The only tryptophan of the target, a SnoaL-like domain-containing protein from Actinomycetes, sat in a helix near its C-terminus. That helix, a second helix and the nearby loops made up a largely hydrophobic site for a nanobody (VHH) binder. All structures and binding outcomes described here were computed, not measured.

Target sequence: MTAQTRETVQAYHRARFDGDVTAAAAELAGTFTFRSPLIESADTRGHLDGLAAFVGIVTGVDLISELYGETEATLVYDVHTATPVGTQHTAEHFRLRDGKIEAITLIFDATRWHPLMAAVQR

Starting nanobody: QLQLVESGGGLVQAGGSLRLSCTASGSGIGMGWFRQGPGKEREFVASIYWIDGSTYYADSVKGRFTISRDNAKNTLYLQMNSLKSEDTAVYYCAALFFDPGGQLNDHWGKGTRVTVSS

Co-folded model of the target and the binder:
Amino acid sequence: MTAQTRETVQAYHRARFDGDVTAAAAELAGTFTFRSPLIESADTRGHLDGLAAFVGIVTGVDLISELYGETEATLVYDVHTATPVGTQHTAEHFRLRDGKIEAITLIFDATRWHPLMAAVQR
Amino acid sequence: QLQLVESGGGLVQAGGSLRLSCTASGSGIGMGWFRQGPGKEREFVASIYWIDGSTYYADSVKGRFTISRDNAKNTLYLQMNSLKSEDTAVYYCAALFFDPGGQLNDHWGKGTRVTVSS
């Protein structure tokens, strides 16, 4: 159980930051949901498509901590970005069902993201 | 729908210069250039953000490439100087519409090919 959880979450984390959206998607359940300080989504495809765009401006990831339970996990890491935000200190909680990730809660300080998002030109 | 069209690619000698252009119908929080070399993954090259005009560069191009925008023409540029064979790639521009949790991702152009001969 814990070994399966570790394998699934590690594969997702590695694939996502490698830009391998197909491999990342393979670790998600059909009921997948996502939440962050900026967004809540039940749309797996939209989430992965947006994630690919974000990962494109990531210049490095430093993993700080990994904690695995039988059906949940928490990763703590720093994401270095080519943006005015710079480094994002991130905690990410995973809930699993039947060996797949069914929910992600992303936790970070959104203060520096809000001005950037308000400046969007469409 | 956002439209992005890159141009300015071509064959150039090592040590030479080339200027890429991208026209866009929108821009998000900023814009960026990415590239994909033969047998490699797409990698970040440069970005520029509207809130403060700040620019960011991959270490491999810092000091040689300059990203800029002509607001009057809604055109993004990448000035590439001191070109090296490792700069050979298809170059893509992108509008940076994103949230770290990910939404809106059809912001890539079709790309323009740059080949640097030694």

Residues were numbered sequentially along each chain, without an antibody numbering scheme. In the starting model, the binder's third variable loop, CDR3, supplied most of the contacts. Its Pro100 lay against target Trp113, Phe54, Gln88 and Phe108, its Phe98 against target Phe54 and Ile57, and its Phe97 against target Val120. Binder Ile29 in CDR1 met target Leu116, and binder Ile51 in CDR2 met target Pro84.

## Variant 1: positions 49 and 99

Tyr49→Leu and Asp99→Leu together were predicted to impair binding relative to the starting nanobody, which remained the running best. Binder Tyr49 had grazed target Ile57, and Asp99 had rested on target Leu38. Leucines might seem to suit such nonpolar partners, but the variant could not be placed reliably on the target, and the contacts did not explain why.

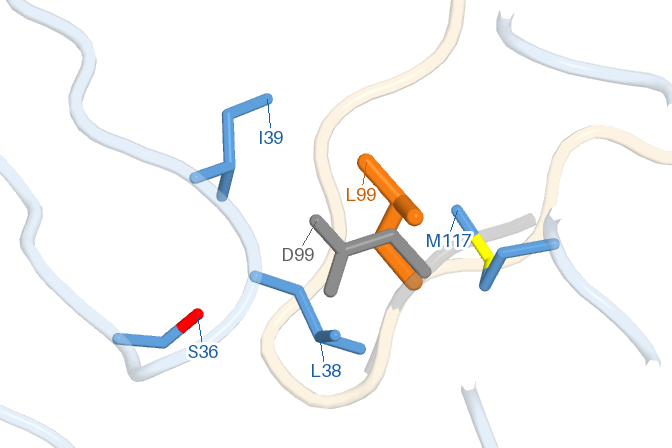
Asp99→Leu near target Leu38, Ile39 and Met117, with the old side chain gray, the new one orange and target residues blue. Dashes in these pictures mark polar contacts in a single prediction; the description keeps to bonds found in a majority of the models.

## Variant 2: positions 52 and 103

Pairing Asp52→Tyr with Gln103→Thr was expected to hurt. Binder Asp52 had held no steady contact, whereas Gln103 had leaned on target Ile39. No dependable pose emerged. The shorter threonine may have fallen short of that isoleucine, although the bulky new tyrosine could equally have been responsible.

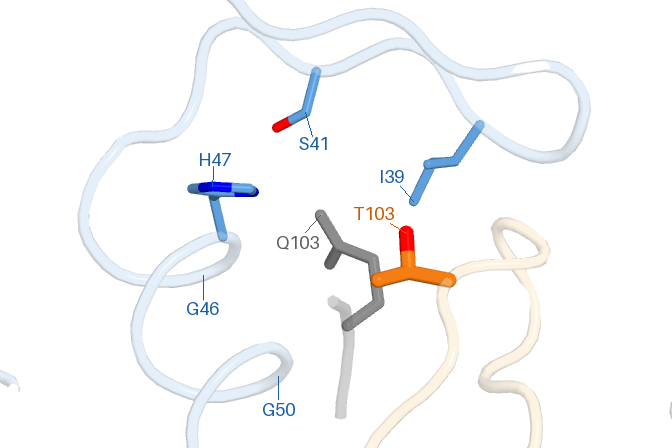
Gln103→Thr overlaid on the earlier pose, near target Ile39, Ser41 and Gly46.

## Variant 3: positions 49 and 103

Tyr49→Trp with Gln103→Arg was predicted to improve binding greatly, and this variant became the running best. Where tyrosine had only brushed target Ile57, tryptophan covered the target's Ala82, Thr83 and Pro84 loop and hydrogen-bonded to the Ala82 backbone. Arginine kept the contact with target Ile39, extended over target Gly46 and Gly50, and hydrogen-bonded to the Gly46 backbone.

Both fits made chemical sense: an indole offers a broad face and a hydrogen-bond donor, while glycines leave a helix backbone open to a long side chain. The pose also shifted. Binder Ile29, Phe44 and Asp52 gained target Gln121, Thr59 and Pro84, respectively, while binder Phe97 left target Val120 and binder Phe98 left target Phe54 and Ile57. This variant alone could not divide the credit between the substitutions.

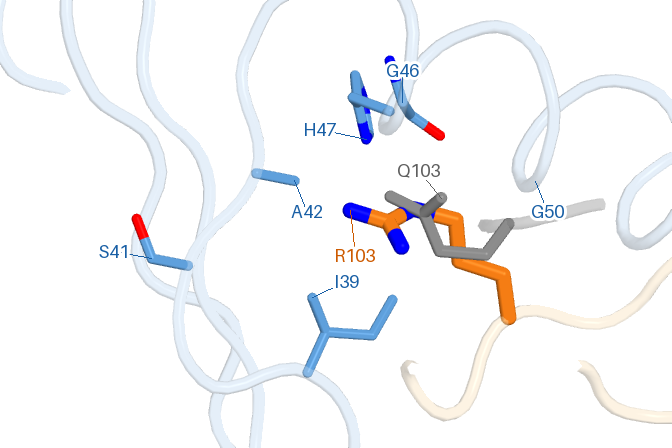
Gln103→Arg beside target Ile39, Ser41, Gly46 and Gly50.

## Variant 4: position 96

Leu96→Ile was expected to hurt badly. Leucine had rested against target Ile57, which isoleucine scarcely reached. Elsewhere, binder Phe98 lost a backbone hydrogen bond to target Gln121, Asp52 left target Pro84, and Ile29 traded target Gln121 for Val120. Moving the side-chain branch closer to the backbone may have loosened the local fit enough to disturb distant contacts.

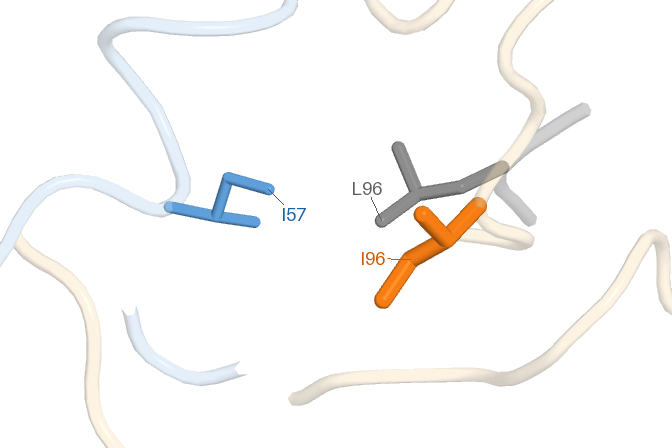
Leu96→Ile next to target Ile57.

## Variant 5: position 28

Gly28→Ser was predicted to improve binding and joined Trp49 and Arg103 in the running best. The backbone hydrogen bond at this CDR1 position moved from the backbone of target Arg122 to that of Gln121. Binder Ile29 switched from target Gln121 to Val120, Trp50 gained target Gln121, and Ile51 gained target Ala119, although Asp52 left target Pro84 and Phe98 left target Leu116. Being less flexible than glycine, serine may have settled the loop against the target's C-terminal tail.

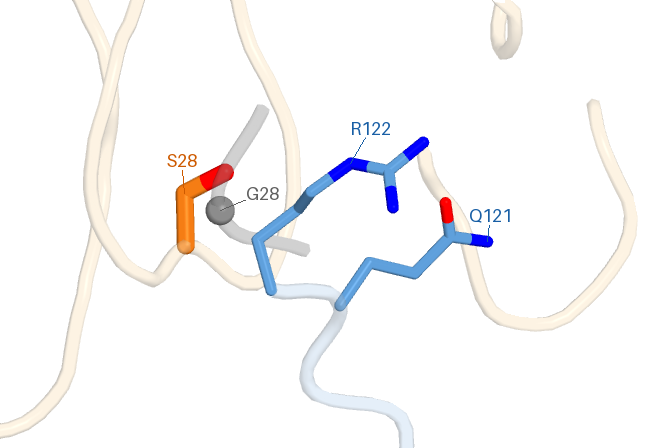
Gly28→Ser beside target Gln121 and Arg122.

## Variant 6: positions 103 and 104

Together, Arg103→Leu and Leu104→Glu were predicted to impair binding severely. In the running best, arginine hydrogen-bonded to target Ser41 and the Gly46 backbone, and Leu104 covered target Ala53 and Phe54. Neither replacement kept a lasting contact, and binder Asp106 also left target Ala53. Removing hydrogen-bond donors and bringing a charge to a nonpolar patch could each have contributed.

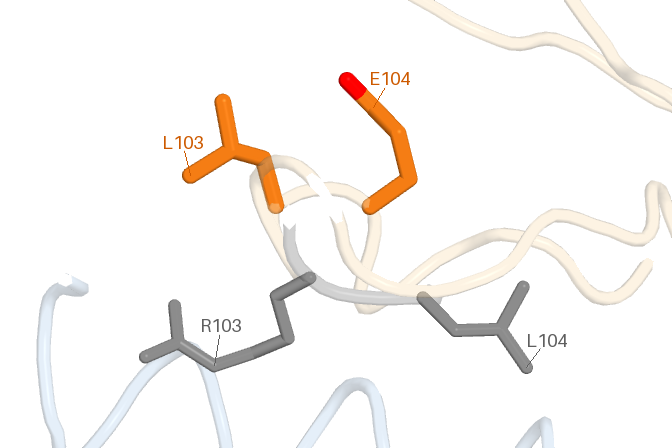
Arg103→Leu and Leu104→Glu, with the old binder overlaid on the new pose and no target residue close enough to draw.

## Variant 7: position 49

Trp49→Ser was expected to hurt a great deal. The tryptophan had spanned target Ile57 and the Ala82 to Pro84 loop, and without it no reliable pose was found. Serine can form hydrogen bonds, but it probably lacked the reach and surface to replace the indole.

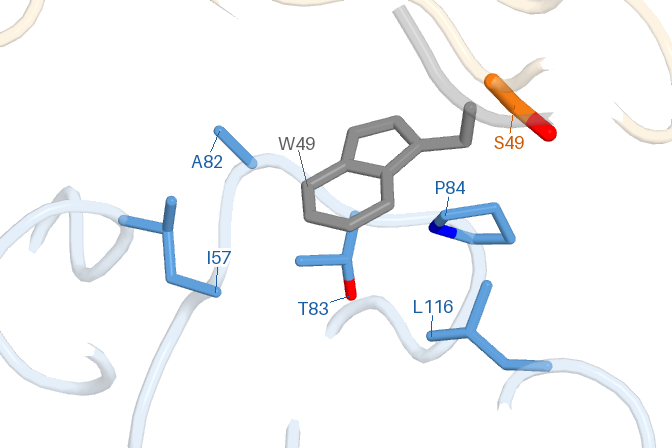
Trp49→Ser overlaid on the earlier pose, near target Ile57, Ala82, Thr83 and Pro84.

## Variant 8: positions 28 and 54

Combining Ser28→Thr and Ser54→Glu was predicted to impair binding sharply. Binder Ser28 had paired its backbone with target Gln121, while Ser54 had just skimmed target Pro84. The variant's placement was uncertain. Threonine's branching may have strained CDR1, or glutamate may have been poorly accommodated near the proline.

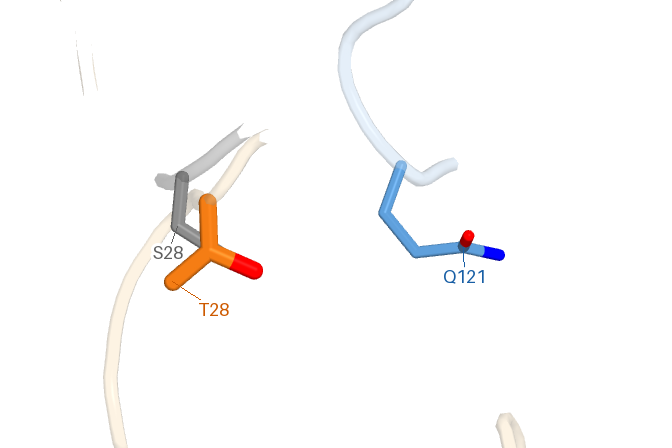
Ser28→Thr next to target Gln121.

## Variant 9: positions 27 and 104

Ser27→Thr with Leu104→Asp was expected to hurt severely. Binder Ser27 had lightly touched the target's tail, and Leu104 had covered target Ala53 and Phe54. No trustworthy pose remained. A carboxylate facing that hydrophobic patch was a plausible cause, though the pairing left threonine's share unknown.

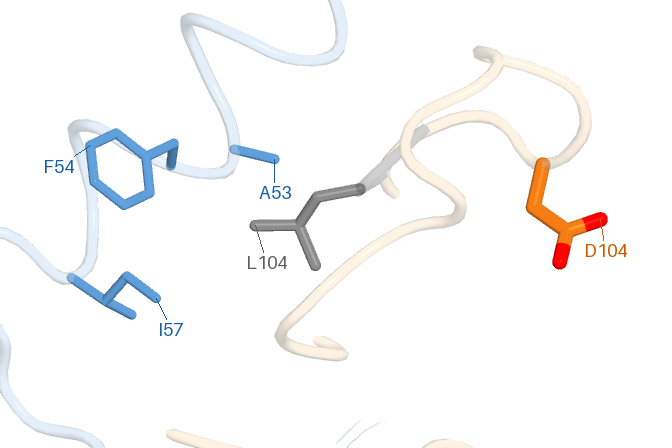
Leu104→Asp overlaid on the earlier pose, near target Ala53, Phe54 and Ile57.

## Variant 10: positions 29 and 51

The substitutions Ile29→Leu and Ile51→Glu were predicted to impair binding greatly. Binder Ile29 had nestled against target Leu116, Met117 and Val120, and Ile51 against target Pro84, Pro115, Leu116 and Ala119. The variant had no well-defined position on the target. Burying glutamate among nonpolar residues seemed costly, but leucine's different shape may also have mattered.

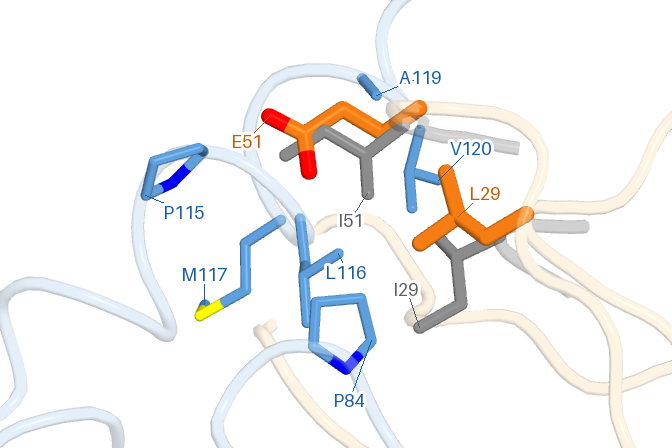
Ile29→Leu and Ile51→Glu among target Pro84, Pro115, Leu116, Met117, Ala119 and Val120.

## Variant 11: position 97

Adding a hydroxyl through Phe97→Tyr was expected to hurt. Neither ring at this CDR3 position made steady contact with the target, so the contacts offered no explanation.

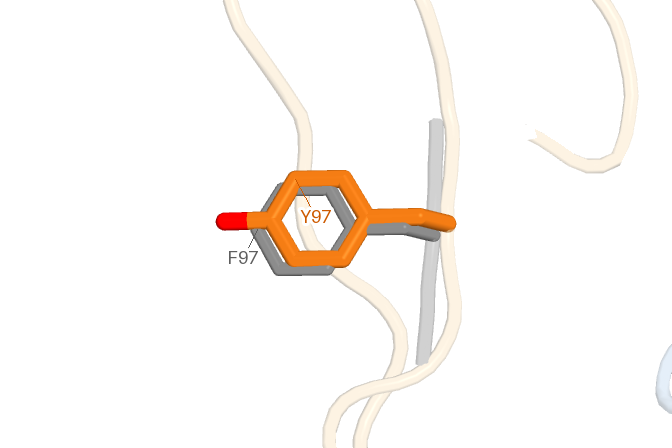
Phe97→Tyr, with no target residue near enough to draw.

## Variant 12: position 47

Ser47→Thr left predicted binding about the same, and the running best kept serine. Both versions of this framework residue hydrogen-bonded to the backbone of target Ala82. The extra methyl group apparently fitted without adding anything useful.

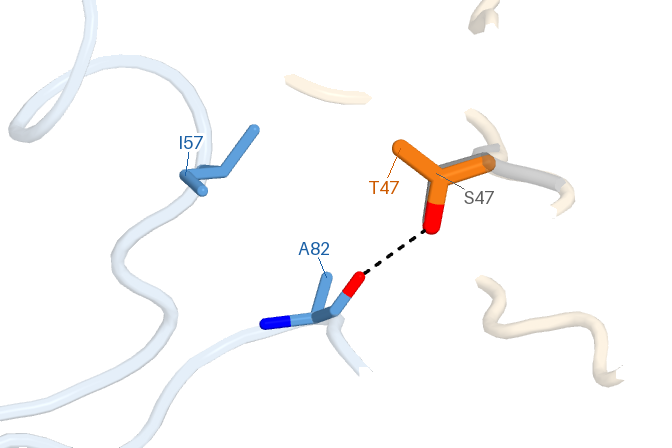
Ser47→Thr near target Ile57 and Ala82.

## Variant 13: position 49

The reversion Trp49→Tyr was predicted to impair binding heavily. Tryptophan's broad packing and its hydrogen bond to the target Ala82 backbone gave way to an uncertain pose. An aromatic ring alone was apparently insufficient. Because Arg103 was still present, the result suggested that tryptophan had been important to the gain in variant 3.

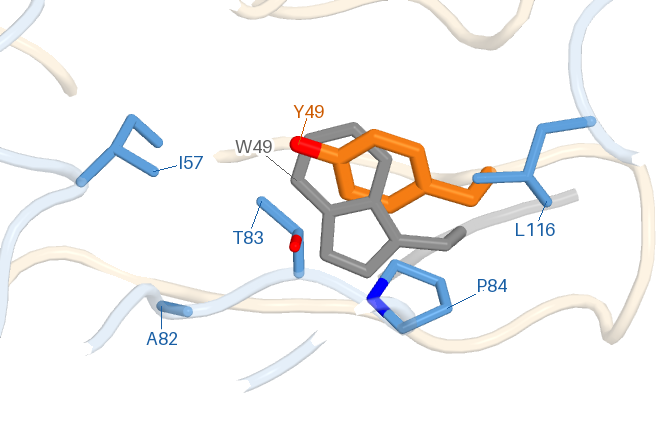
Trp49→Tyr beside target Ile57, Ala82, Thr83 and Pro84.

## Variant 14: positions 27 and 50

Ser27→Lys and Trp50→Arg were together expected to hurt badly. Lysine, like serine, only grazed the target's tail. Tryptophan had lain against target Gln121, whereas arginine merely brushed target Ala119 and Val120. Binder Ser28 and Arg69 lost their hydrogen bonds to target Gln121, and Ile51 left target Ala119. The added positive charges may have suited poorly a tail that ended in arginine.

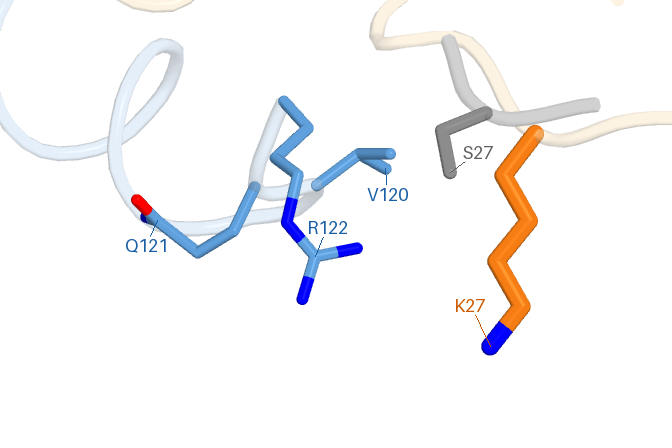
Ser27→Lys near target Val120, Gln121 and Arg122.

## Variant 15: positions 101 and 102

Gly101→Lys with Gly102→Trp was predicted to impair binding. Both glycines had made only faint contact. Lysine did likewise, but tryptophan settled on target Met117. Binder Arg103 gained a salt bridge with target Asp43 while losing its hydrogen bond to target Gly46 and its packing on Gly50, and binder Ile29 left target Val120. The new contacts apparently did not repay those lost.

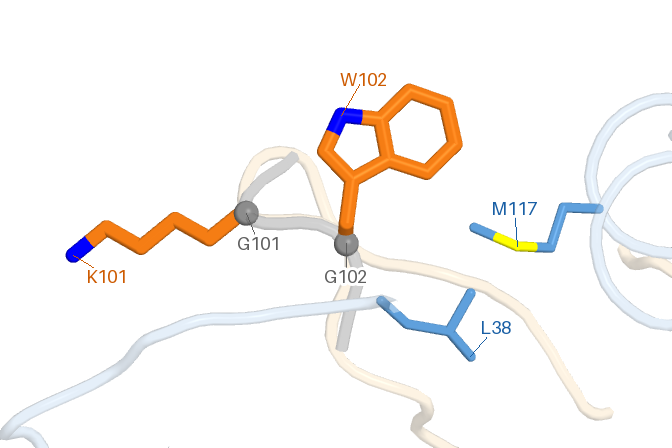
Gly101→Lys and Gly102→Trp with target Leu38 and Met117.

## Variant 16: positions 29 and 54

Introducing Ile29→Tyr and Ser54→Met was expected to hurt greatly. Isoleucine had fitted against target Leu116, Met117 and Val120, while serine had hardly met target Pro84. The variant could not be positioned with confidence. Tyrosine may have been too large for that space, although methionine's effect was not separated.

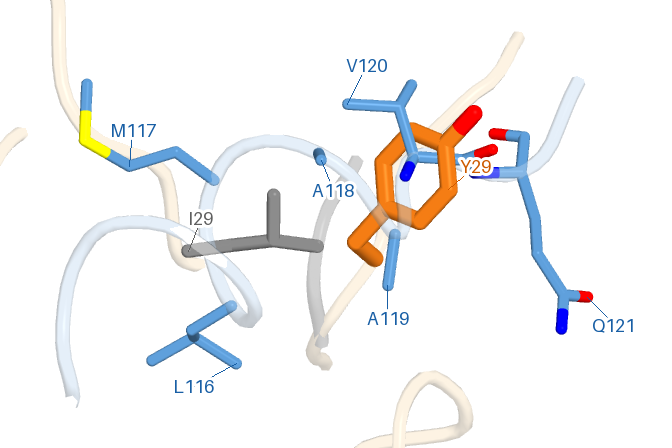
Ile29→Tyr overlaid on the earlier pose, along target Leu116 to Gln121.

## Variant 17: positions 96 and 104

Leu96→Ile with Leu104→Phe was expected to make little difference and was not carried forward. Isoleucine again scarcely reached target Ile57, which binder Trp49 also lost. Phenylalanine kept leucine's contacts with target Ala53 and Phe54 and added Ile57 and Trp113. The larger ring may have offset the penalty seen in variant 4, though the binder had also acquired Ser28 since then.

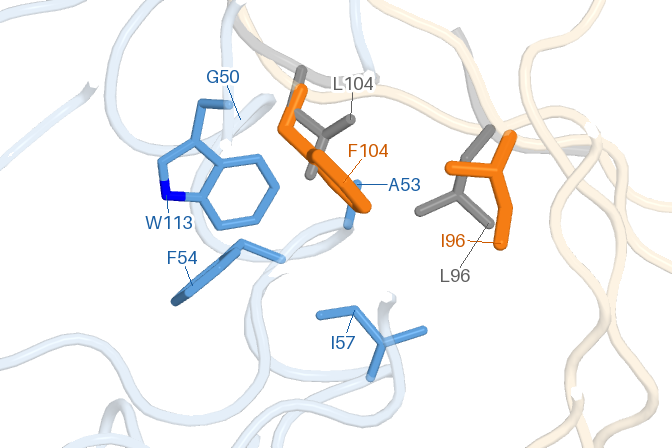
Leu96→Ile and Leu104→Phe among target Ala53, Phe54, Ile57 and Trp113.

## Variant 18: position 27

Ser27→Ile was predicted to impair binding severely. Serine's light touch on target Val120, Gln121 and Arg122 disappeared, as did the backbone hydrogen bond between binder Ser28 and target Gln121. Binder Ile51 left target Pro84 and Ala119, although Asp52 regained target Pro84 and Phe98 regained target Leu116. A bulky, branched residue probably reshaped CDR1 at its neighbours' expense.

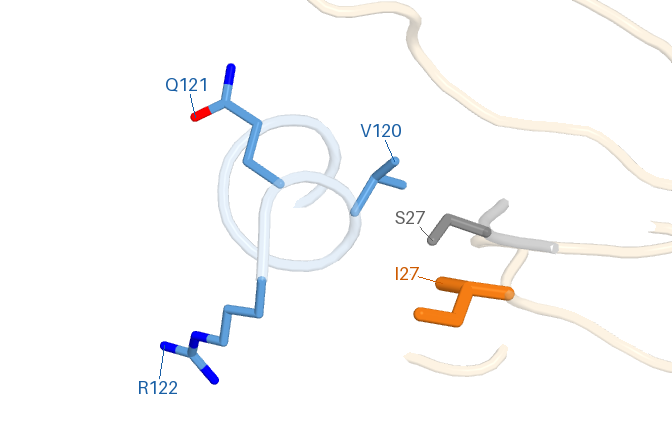
Ser27→Ile near target Val120, Gln121 and Arg122.

## Variant 19: position 104

On its own, Leu104→Asp was expected to hurt badly. Leucine's packing against target Ala53 and Phe54 was replaced by an unreliable pose. Aspartate was thus enough to give the kind of loss seen in variant 9, probably because this patch could not compensate a charge for shedding its water.

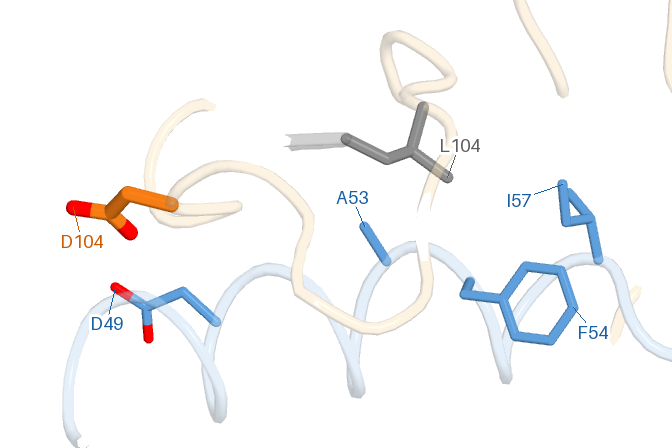
Leu104→Asp overlaid on the earlier pose, beside target Asp49, Ala53, Phe54 and Ile57.

## The final design and the target's preferences

The best design overall was variant 5, which carried Gly28→Ser, Tyr49→Trp and Gln103→Arg. It was predicted to bind far better than the start, and its interface was modelled with confidence.

Final nanobody: QLQLVESGGGLVQAGGSLRLSCTASGSSIGMGWFRQGPGKEREFVASIWWIDGSTYYADSVKGRFTISRDNAKNTLYLQMNSLKSEDTAVYYCAALFFDPGGRLNDHWGKGTRVTVSS

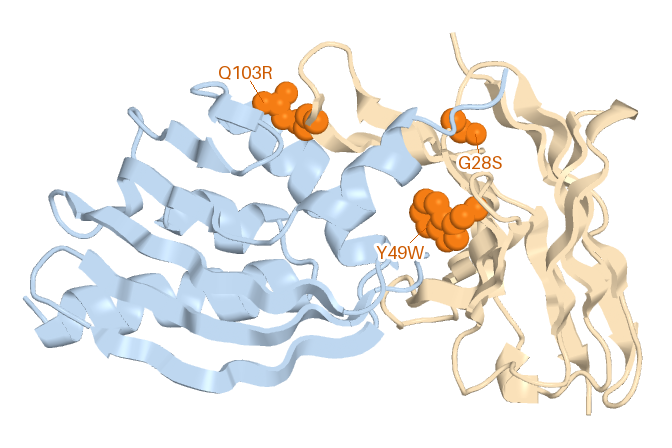
The final complex, with the target pale blue, the binder pale orange and the side chains that differ from the start as orange spheres.

At the target's Ala82 to Pro84 loop, the predictions favored tryptophan at binder position 49, combining broad packing with a hydrogen bond to the backbone. Neither serine nor tyrosine could replace it. Binder Tyr56 and a small hydroxyl residue at 47 bonded to the same loop.

Along the target's last helix and tail, they favored serines at binder positions 27 and 28, isoleucines at 29 and 51, and tryptophan at 50, although the last three were changed only in paired substitutions.

At the target's Gly46 to Ile57 helix, they favored leucine at binder position 96 and a hydrophobic residue at 104. Arginine at 103 supplied reach and hydrogen bonds, but its effect was never isolated.

The predictions argued against charge facing the hydrophobic patches, most clearly at binder position 104, and against added bulk at 27 or at the glycine pair 101 and 102, where it came at the cost of existing hydrogen bonds to the target's backbone.